Interviewer: The target is an RpiR family transcriptional regulator from Enterobacter cancerogenus: MKNYIIKLKDNISKLAPGERKIAEYLLNNLDDLNGLSSKNMSMIVGVAQSSISKFCKKMGAKGFSELKLSLLLEHNKNQAEIKRNPHLHGSTNSNDTLPIIAEKLLHSNIESMRNTIDNLDF

The starting binder is a nanobody, numbered sequentially along its chain: QVQLQESGGGLVQPGGSLRLSCAASGFTFSRKSMRWYRQAPGEEREFVAFINRKGNYINYADSVKGRFTISRDNGKNTLYLQMNSLKPEDTAVYFCVAGLGYSGDSWGQGTQVTVSS

Predicted complex (target, then binder):
Amino acid sequence: MKNYIIKLKDNISKLAPGERKIAEYLLNNLDDLNGLSSKNMSMIVGVAQSSISKFCKKMGAKGFSELKLSLLLEHNKNQAEIKRNPHLHGSTNSNDTLPIIAEKLLHSNIESMRNTIDNLDF
Amino acid sequence: QVQLQESGGGLVQPGGSLRLSCAASGFTFSRKSMRWYRQAPGEEREFVAFINRKGNYINYADSVKGRFTISRDNGKNTLYLQMNSLKPEDTAVYFCVAGLGYSGDSWGQGTQVTVSS
Repeated sequence: MKNYIIKLKDNISKLAPGERKIAEYLLNNLDDLNGLSSKNMSMIVGVAQSSISKFCKKMGAKGFSELKLSLLLEHNKNQAEIKRNPHLHGSTNSNDTLPIIAEKLLHSNIESMRNTIDNLDF
Repeated sequence: QVQLQESGGGLVQPGGSLRLSCAASGFTFSRKSMRWYRQAPGEEREFVAFINRKGNYINYADSVKGRFTISRDNGKNTLYLQMNSLKPEDTAVYFCVAGLGYSGDSWGQGTQVTVSS
């Protein structure tokens, strides 16, 4: 159902001004969402906390905590893919041979699974 | 230890300009979002400006938008606030703040800005 990063990007031009402020902050601060509360965001962005809650629900999340967690997980996945395949994210160089590409993909999938496990709270 | 030292405050006439600096040490400056706050006598601390780690998201309080410019130099571990078209209502102690919220935030000691004819 959900890539919230893409959904935010695709909808940003259609958002009301307050909603756009929220979306712009989230998209420009994906590296810095850990520890962010709706209260902090309300102060930083200049919108009411209720507007943040409404926006999260409009985007299909149950609330700010769910949207934040989903954005963090999606962002970490995207960053792991960039590290495994830098040429696929703006590189103009495709010098890797097919066996090297296959090996890089295998190692990247293993590391992605390890990172997911390491980020769980047991 | 985290240290934030503000400088550049002073007395200025209405319409004048000041540039505040905040030198940071004791933490990785480039990994912290930064803010400016101000406090007038007898008032609560008021948000002034925010800049994220990369400098690609900036927001201002409505009262200063268009007159103040926040910036950062991650190579020099320094936060700036350029204040133009200053008004008497801008008179306050200005604080440099590292972090996103009150818990775990680091605050400087503040620098006085006085706008008076």

How does it sit?

Designer: Mostly through CDR2. Binder F50 rests on target Y25 and I44, and binder Y57 on target E24, Y25 and N28. Binder N52, R53, K54 and N59 add polar contacts, while S33 in CDR1 hydrogen-bonds to target D32. All structures and binding effects here are computed predictions, not laboratory measurements.

Interviewer: What does L100I/G101N do in CDR3?

Designer: L100 has a backbone hydrogen bond to target N40, which G101 only grazes. Predicted binding is improved, and this mutant becomes the parent. I100 keeps that bond and packs against target L36 and I44, N101 stays peripheral, and binder R53 gains a salt bridge to target D32. The hydrophobic packing probably helps, though neither substitution is tested alone.

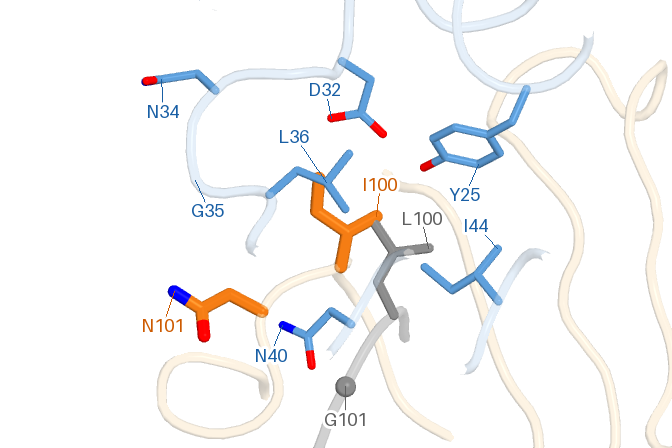
L100I/G101N, with old side chains gray, new ones orange, and target residues including L36, N40 and I44 blue. Here and below, any dashes link polar atoms that lie close in one sampled model; the description keeps to bonds found in a majority of the models.

Interviewer: And I100F?

Designer: I100 lies against target L36 and I44. Predicted affinity increases greatly, making this the new parent. F100 gives up the backbone bond but spreads across target G35, L36, N40 and I44, and binder F47 now meets target M43 and I44. At target N29, binder F50 replaces N52. A broad, flat ring seems to cover this largely nonpolar patch better than isoleucine.

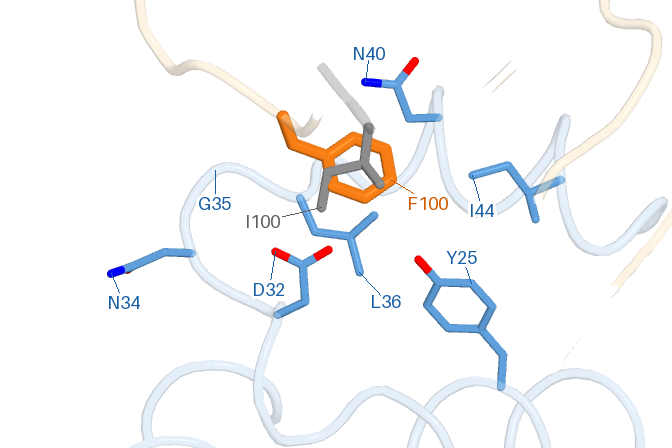
I100F beside target G35, L36, N40 and I44.

Interviewer: What about D105E?

Designer: D105, in CDR3, has no stable contact with the target. Predicted binding is essentially unchanged, so the parent stays. The longer glutamate reaches target N40, but a hydrogen bond that competes with water may be worth little.

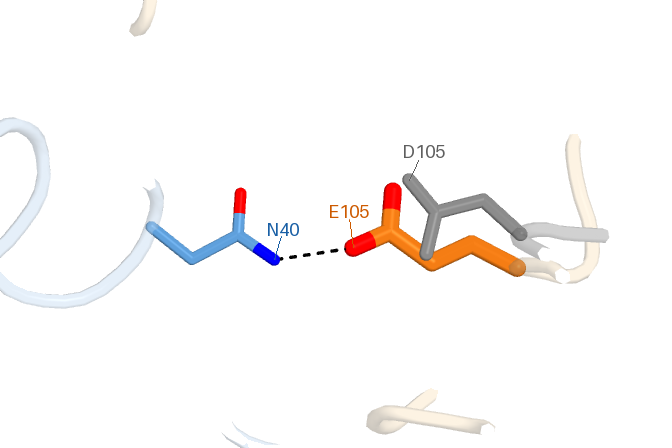
D105E with target N40.

Interviewer: How does Y57F fare?

Designer: The parent's Y57 leans on target Y25 and N28. The mutant comes out far behind in the prediction. F57 touches the same residues, but binder N52 loses its hydrogen bond to the target N28 backbone. The hydroxyl may help position CDR2, though the contacts don't fully explain so large an effect.

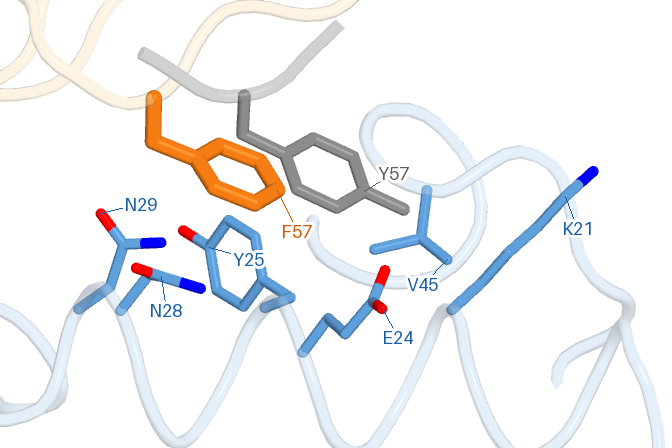
Y57F beside target E24, Y25 and N28.

Interviewer: And adding a hydroxyl, with F100Y?

Designer: F100 covers the patch around target L36 and I44. This is a large predicted loss. Y100 keeps much of that packing and hydrogen-bonds to target D32, while binder S33 loses its bond to that side chain and binder N52 its bond to target N28. The hydroxyl may compete with S33, so a new hydrogen bond can cost existing ones.

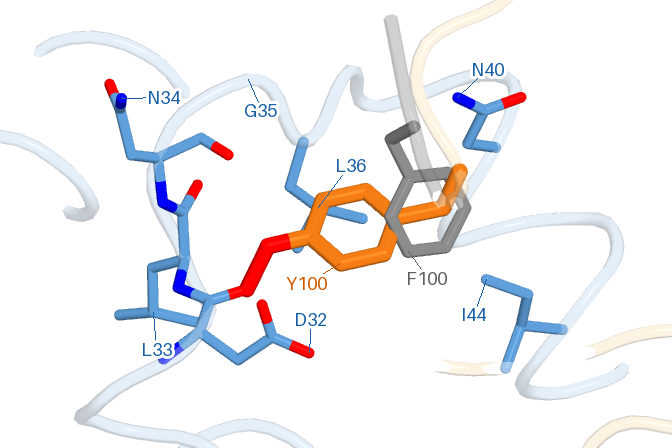
F100Y near target D32, L36 and I44, with the parent laid onto the new pose.

Interviewer: What happens with R35N/Y57F?

Designer: R35, in CDR1, hydrogen-bonds to target N40 and touches target I44; Y57 meets target Y25 and N28. Predicted binding is sharply reduced. No reliable pose emerges, so there are no new contacts to read. Y57F is already costly alone, which leaves the part played by R35N unknown.

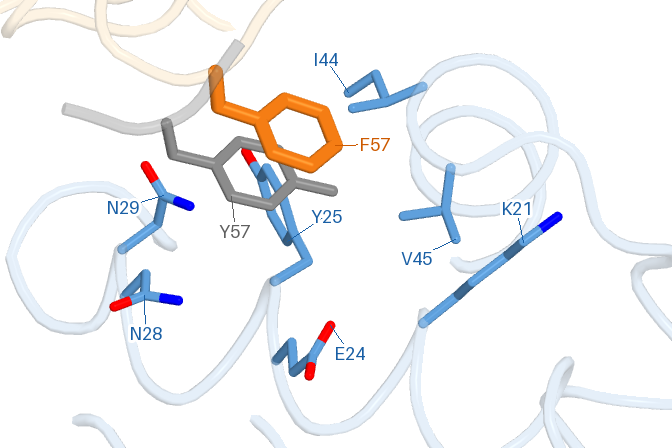
Y57F from this pair, near target Y25, N28 and I44.

Interviewer: What about S33D/R53Y?

Designer: S33 hydrogen-bonds to target D32, and R53 forms a salt bridge with target D31. Predicted affinity decreases steeply, and the binder's placement is uncertain. An aspartate facing target D32 could turn a hydrogen bond into repulsion, but the two effects can't be separated.

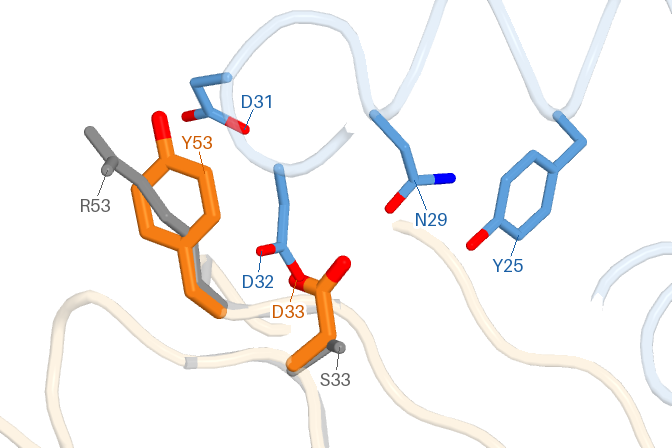
S33D/R53Y laid onto the parent's pose, by target D31 and D32.

Interviewer: And R35H/Y57D/F100L/Y102D?

Designer: R35 and F100 share target N40 and I44, Y57 sits on target Y25 and N28, and Y102 contacts target N34 and G35. The predicted loss is large, with no dependable pose. Removing three rings while adding acids near an acidic stretch of the target plausibly costs both packing and charge compatibility.

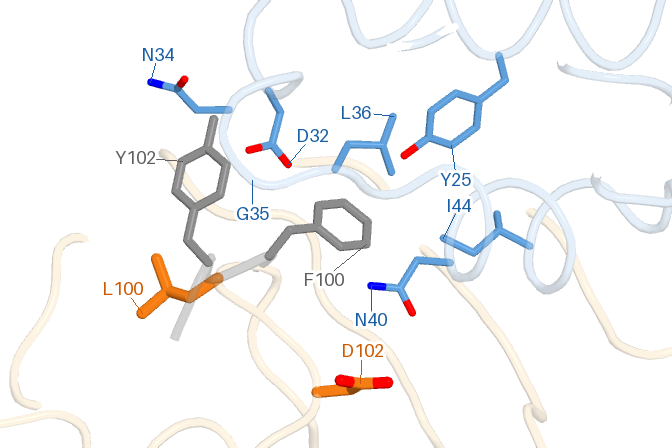
F100L and Y102D laid onto the parent's pose, near target N34, G35 and L36.

Interviewer: How about K32N/K54Y/Y57F/F100L?

Designer: Binder K32 and K54 only brush target D32 and D31, respectively, whereas Y57 and F100 cover the patches at target Y25 and L36. This mutant falls far behind in the prediction and has no clear placement. Y57F might suffice to explain that, so it says little about the lysines.

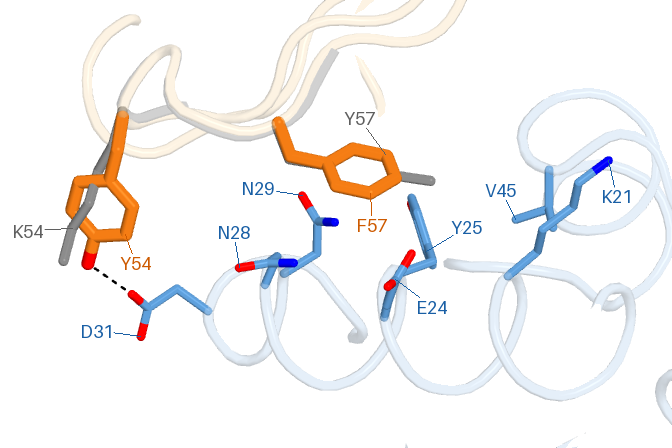
Y57F and K54Y with target Y25, N28 and D31.

Interviewer: What does R35M/N52R do?

Designer: R35 hydrogen-bonds to target N40, and N52 to the target N28 backbone. Predicted binding is greatly reduced, and the pose is unresolved. Methionine cannot donate arginine's hydrogen bond, and arginine may be too long for the space at 52; either could matter.

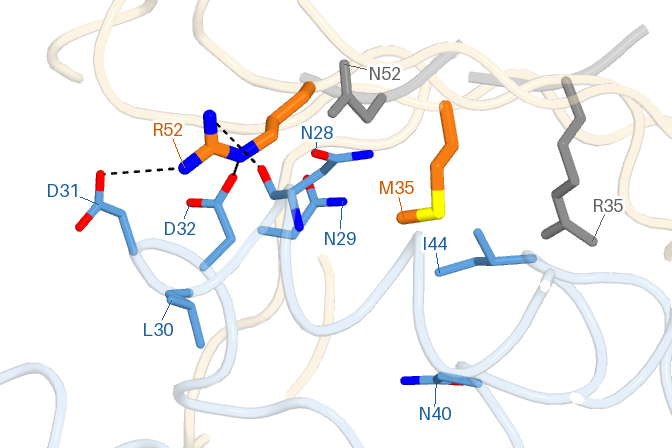
R35M/N52R among target N28, N29, N40 and I44.

Interviewer: And K32E/S33Q/Y57G/N101Y?

Designer: S33 bonds to target D32, which K32 skims. Y57 lies on target Y25 and N28, and N101 just reaches target G35. Predicted affinity drops a long way, leaving no trustworthy pose. Glycine removes the ring and glutamine may overshoot a short polar contact, but no single cause is isolated.

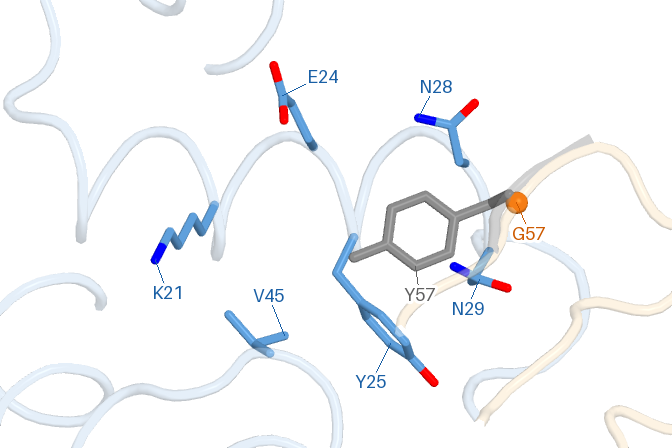
Y57G laid onto the parent's pose, by target Y25 and N28.

Interviewer: What about Y57W/F100G?

Designer: Y57 rests on target Y25 and N28, and F100 on the patch around target L36. The result is a large predicted loss. The pose shifts: W57 adds target N29, but G100 holds nothing steadily, and binder S33, N52 and Y102 lose hydrogen bonds. A bigger ring at one site apparently cannot replace a missing ring at the other.

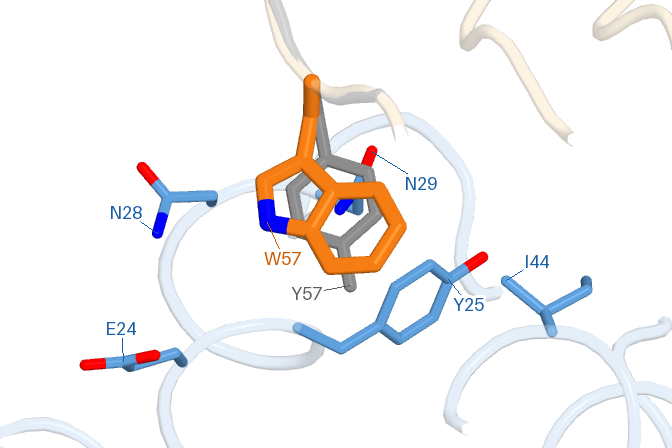
Y57W near target Y25, N28 and N29, with the parent laid onto the new pose.

Interviewer: How does F100L/N101G/Y102E/S103N fare?

Designer: F100 covers target L36 and its neighbours, Y102 bonds to the target G35 backbone, N101 grazes that glycine, and S103 has no steady partner. Predicted binding is much reduced. L100 packs against target D32 instead, E102 bonds to target S37, and binder F47 leaves target M43 and I44. Uncovering that hydrophobic surface is a likely cost.

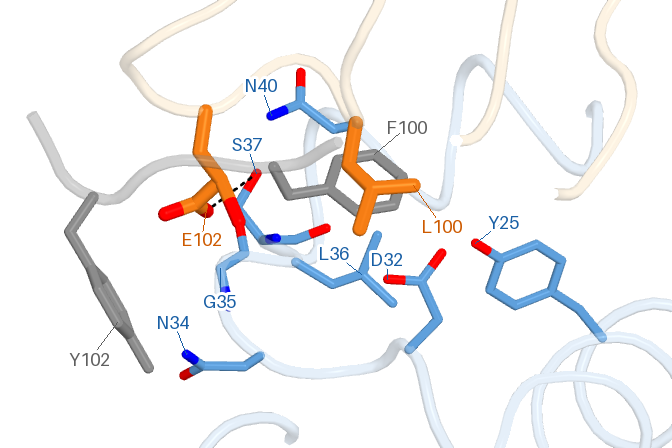
F100L and Y102E near target D32, L36 and S37.

Interviewer: And R53D alone?

Designer: R53 packs against target D31 and pairs with its charge. The mutant lands far behind in the prediction, without a reliable pose. Swapping attraction for repulsion may contribute in this parent, but there are no contacts to confirm it.

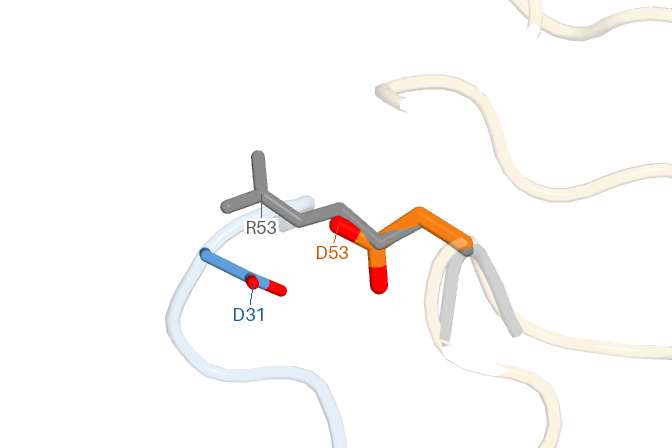
R53D laid onto the parent's pose, beside target D31.

Interviewer: What happens with Y57D/F100I?

Designer: Y57 touches target Y25 and N28, and F100 spans target G35, L36, N40 and I44. Predicted affinity decreases heavily, and no placement is convincing. Isoleucine already trails phenylalanine at 100, and aspartate at 57 would replace a ring with a negative charge near target E24.

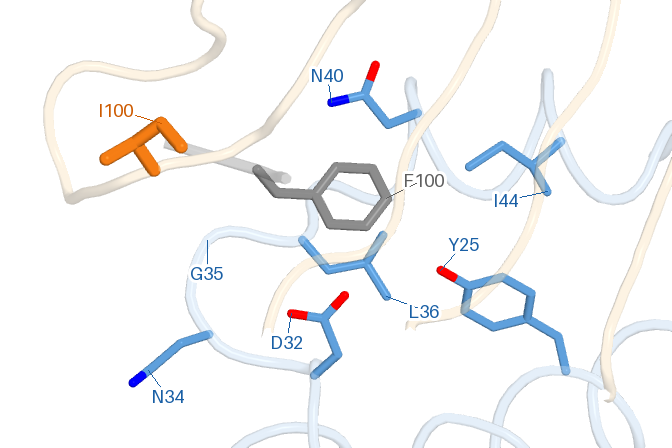
F100I laid onto the parent's pose, by target L36 and I44.

Interviewer: What about R53D/N59T/Y102N/S103N?

Designer: R53 pairs with target D31, N59 bonds to the target I44 backbone, Y102 contacts target N34 and G35, and S103 has no stable contact. This is a predicted gain, and the mutant becomes the parent. T59 keeps the backbone bond, and binder Y57 adds target E24. Yet D53 sits near the like charge of target D31, N102 makes only glancing contact, and N103 has no steady partner. The contacts don't explain the gain. Since R53D alone is so costly, its effect evidently depends on the accompanying substitutions.

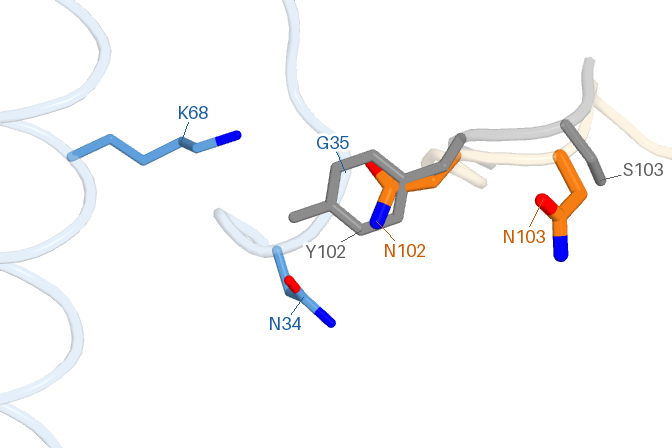
Y102N and S103N with target N34, G35 and K68.

Interviewer: From that parent, what does Y57W/T59N/F100L/N103Y do?

Designer: Y57 lies along target E24, Y25 and N28, T59 bonds to target I44, F100 covers the target L36 patch, and N103 holds nothing steadily. Predicted binding is strongly reduced. N59 keeps the bond, Y103 finds no partner, and binder Y37 picks up target M43. W57 loses target E24, and L100 merely brushes target G35. Poorer packing at 57 and 100 is the likeliest reading.

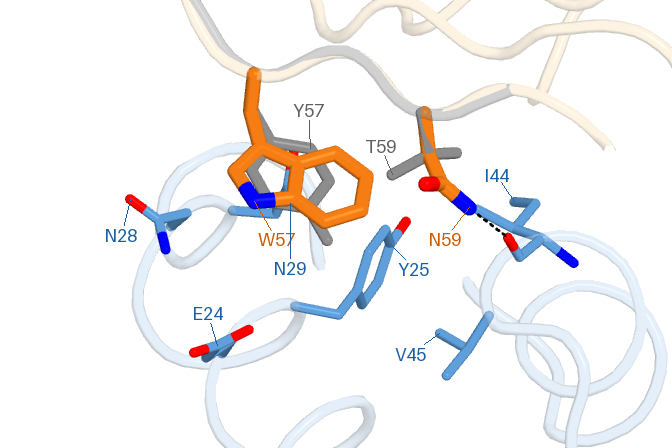
Y57W and T59N near target Y25, N28 and I44, with the parent laid onto the new pose.

Interviewer: And K32N/Y57F/F100G/N102Y?

Designer: K32 skims target D32, and N102 target N34 and G35, while Y57 and F100 occupy the patches at target Y25 and L36. The mutant comes out far behind in the prediction, with no settled pose. Losing both the hydroxyl at 57 and the ring at 100 could account for it.

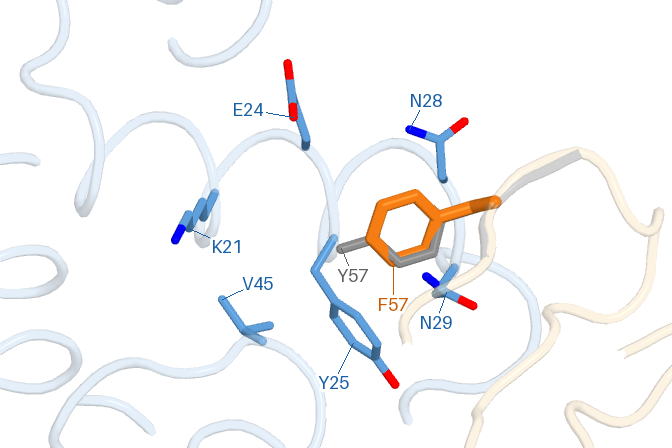
Y57F laid onto the parent's pose, near target E24, Y25 and N28.

Interviewer: Which design is best overall?

Designer: The one carrying R53D/N59T/L100F/G101N/Y102N/S103N, which has a confidently modelled interface and predicted binding far better than the start: QVQLQESGGGLVQPGGSLRLSCAASGFTFSRKSMRWYRQAPGEEREFVAFINDKGNYITYADSVKGRFTISRDNGKNTLYLQMNSLKPEDTAVYFCVAGFNNNGDSWGQGTQVTVSS

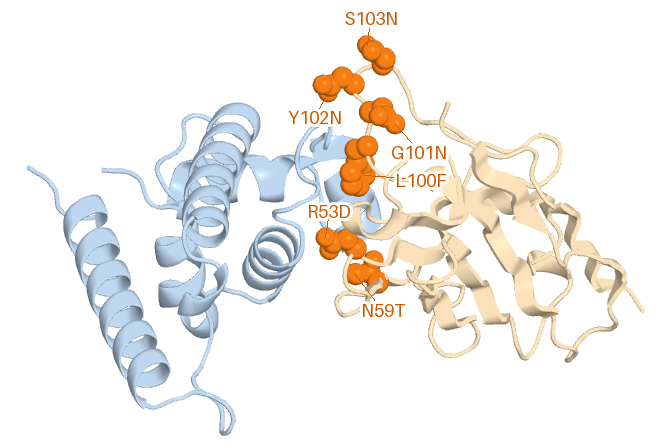
The final complex, with the target pale blue, the binder pale orange and side chains that differ from the start as orange spheres.

Interviewer: So what does this target want from a binder?

Designer: The predictions favor two aromatic anchors. One is phenylalanine at binder position 100, over target G35, L36, N40 and I44. The other is tyrosine at 57, along target E24, Y25 and N28. Single substitutions show that the two rings are not interchangeable at either site.

Around them, binder F47, F50 and R35 close in on target I44. Short polar side chains supply hydrogen bonds: binder S33 to target D32, N52 to the target N28 backbone, and threonine or asparagine at 59 to the target I44 backbone. That evidence is less direct, since none of these positions is changed alone.

The predictions argue against shrinking either anchor, adding a hydroxyl at 100 or removing the one at 57. An extra hydrogen bond from position 105 brings no clear benefit, and aspartate at 53 is tolerated only in the company of N59T/Y102N/S103N among these mutants, so it should not be copied alone.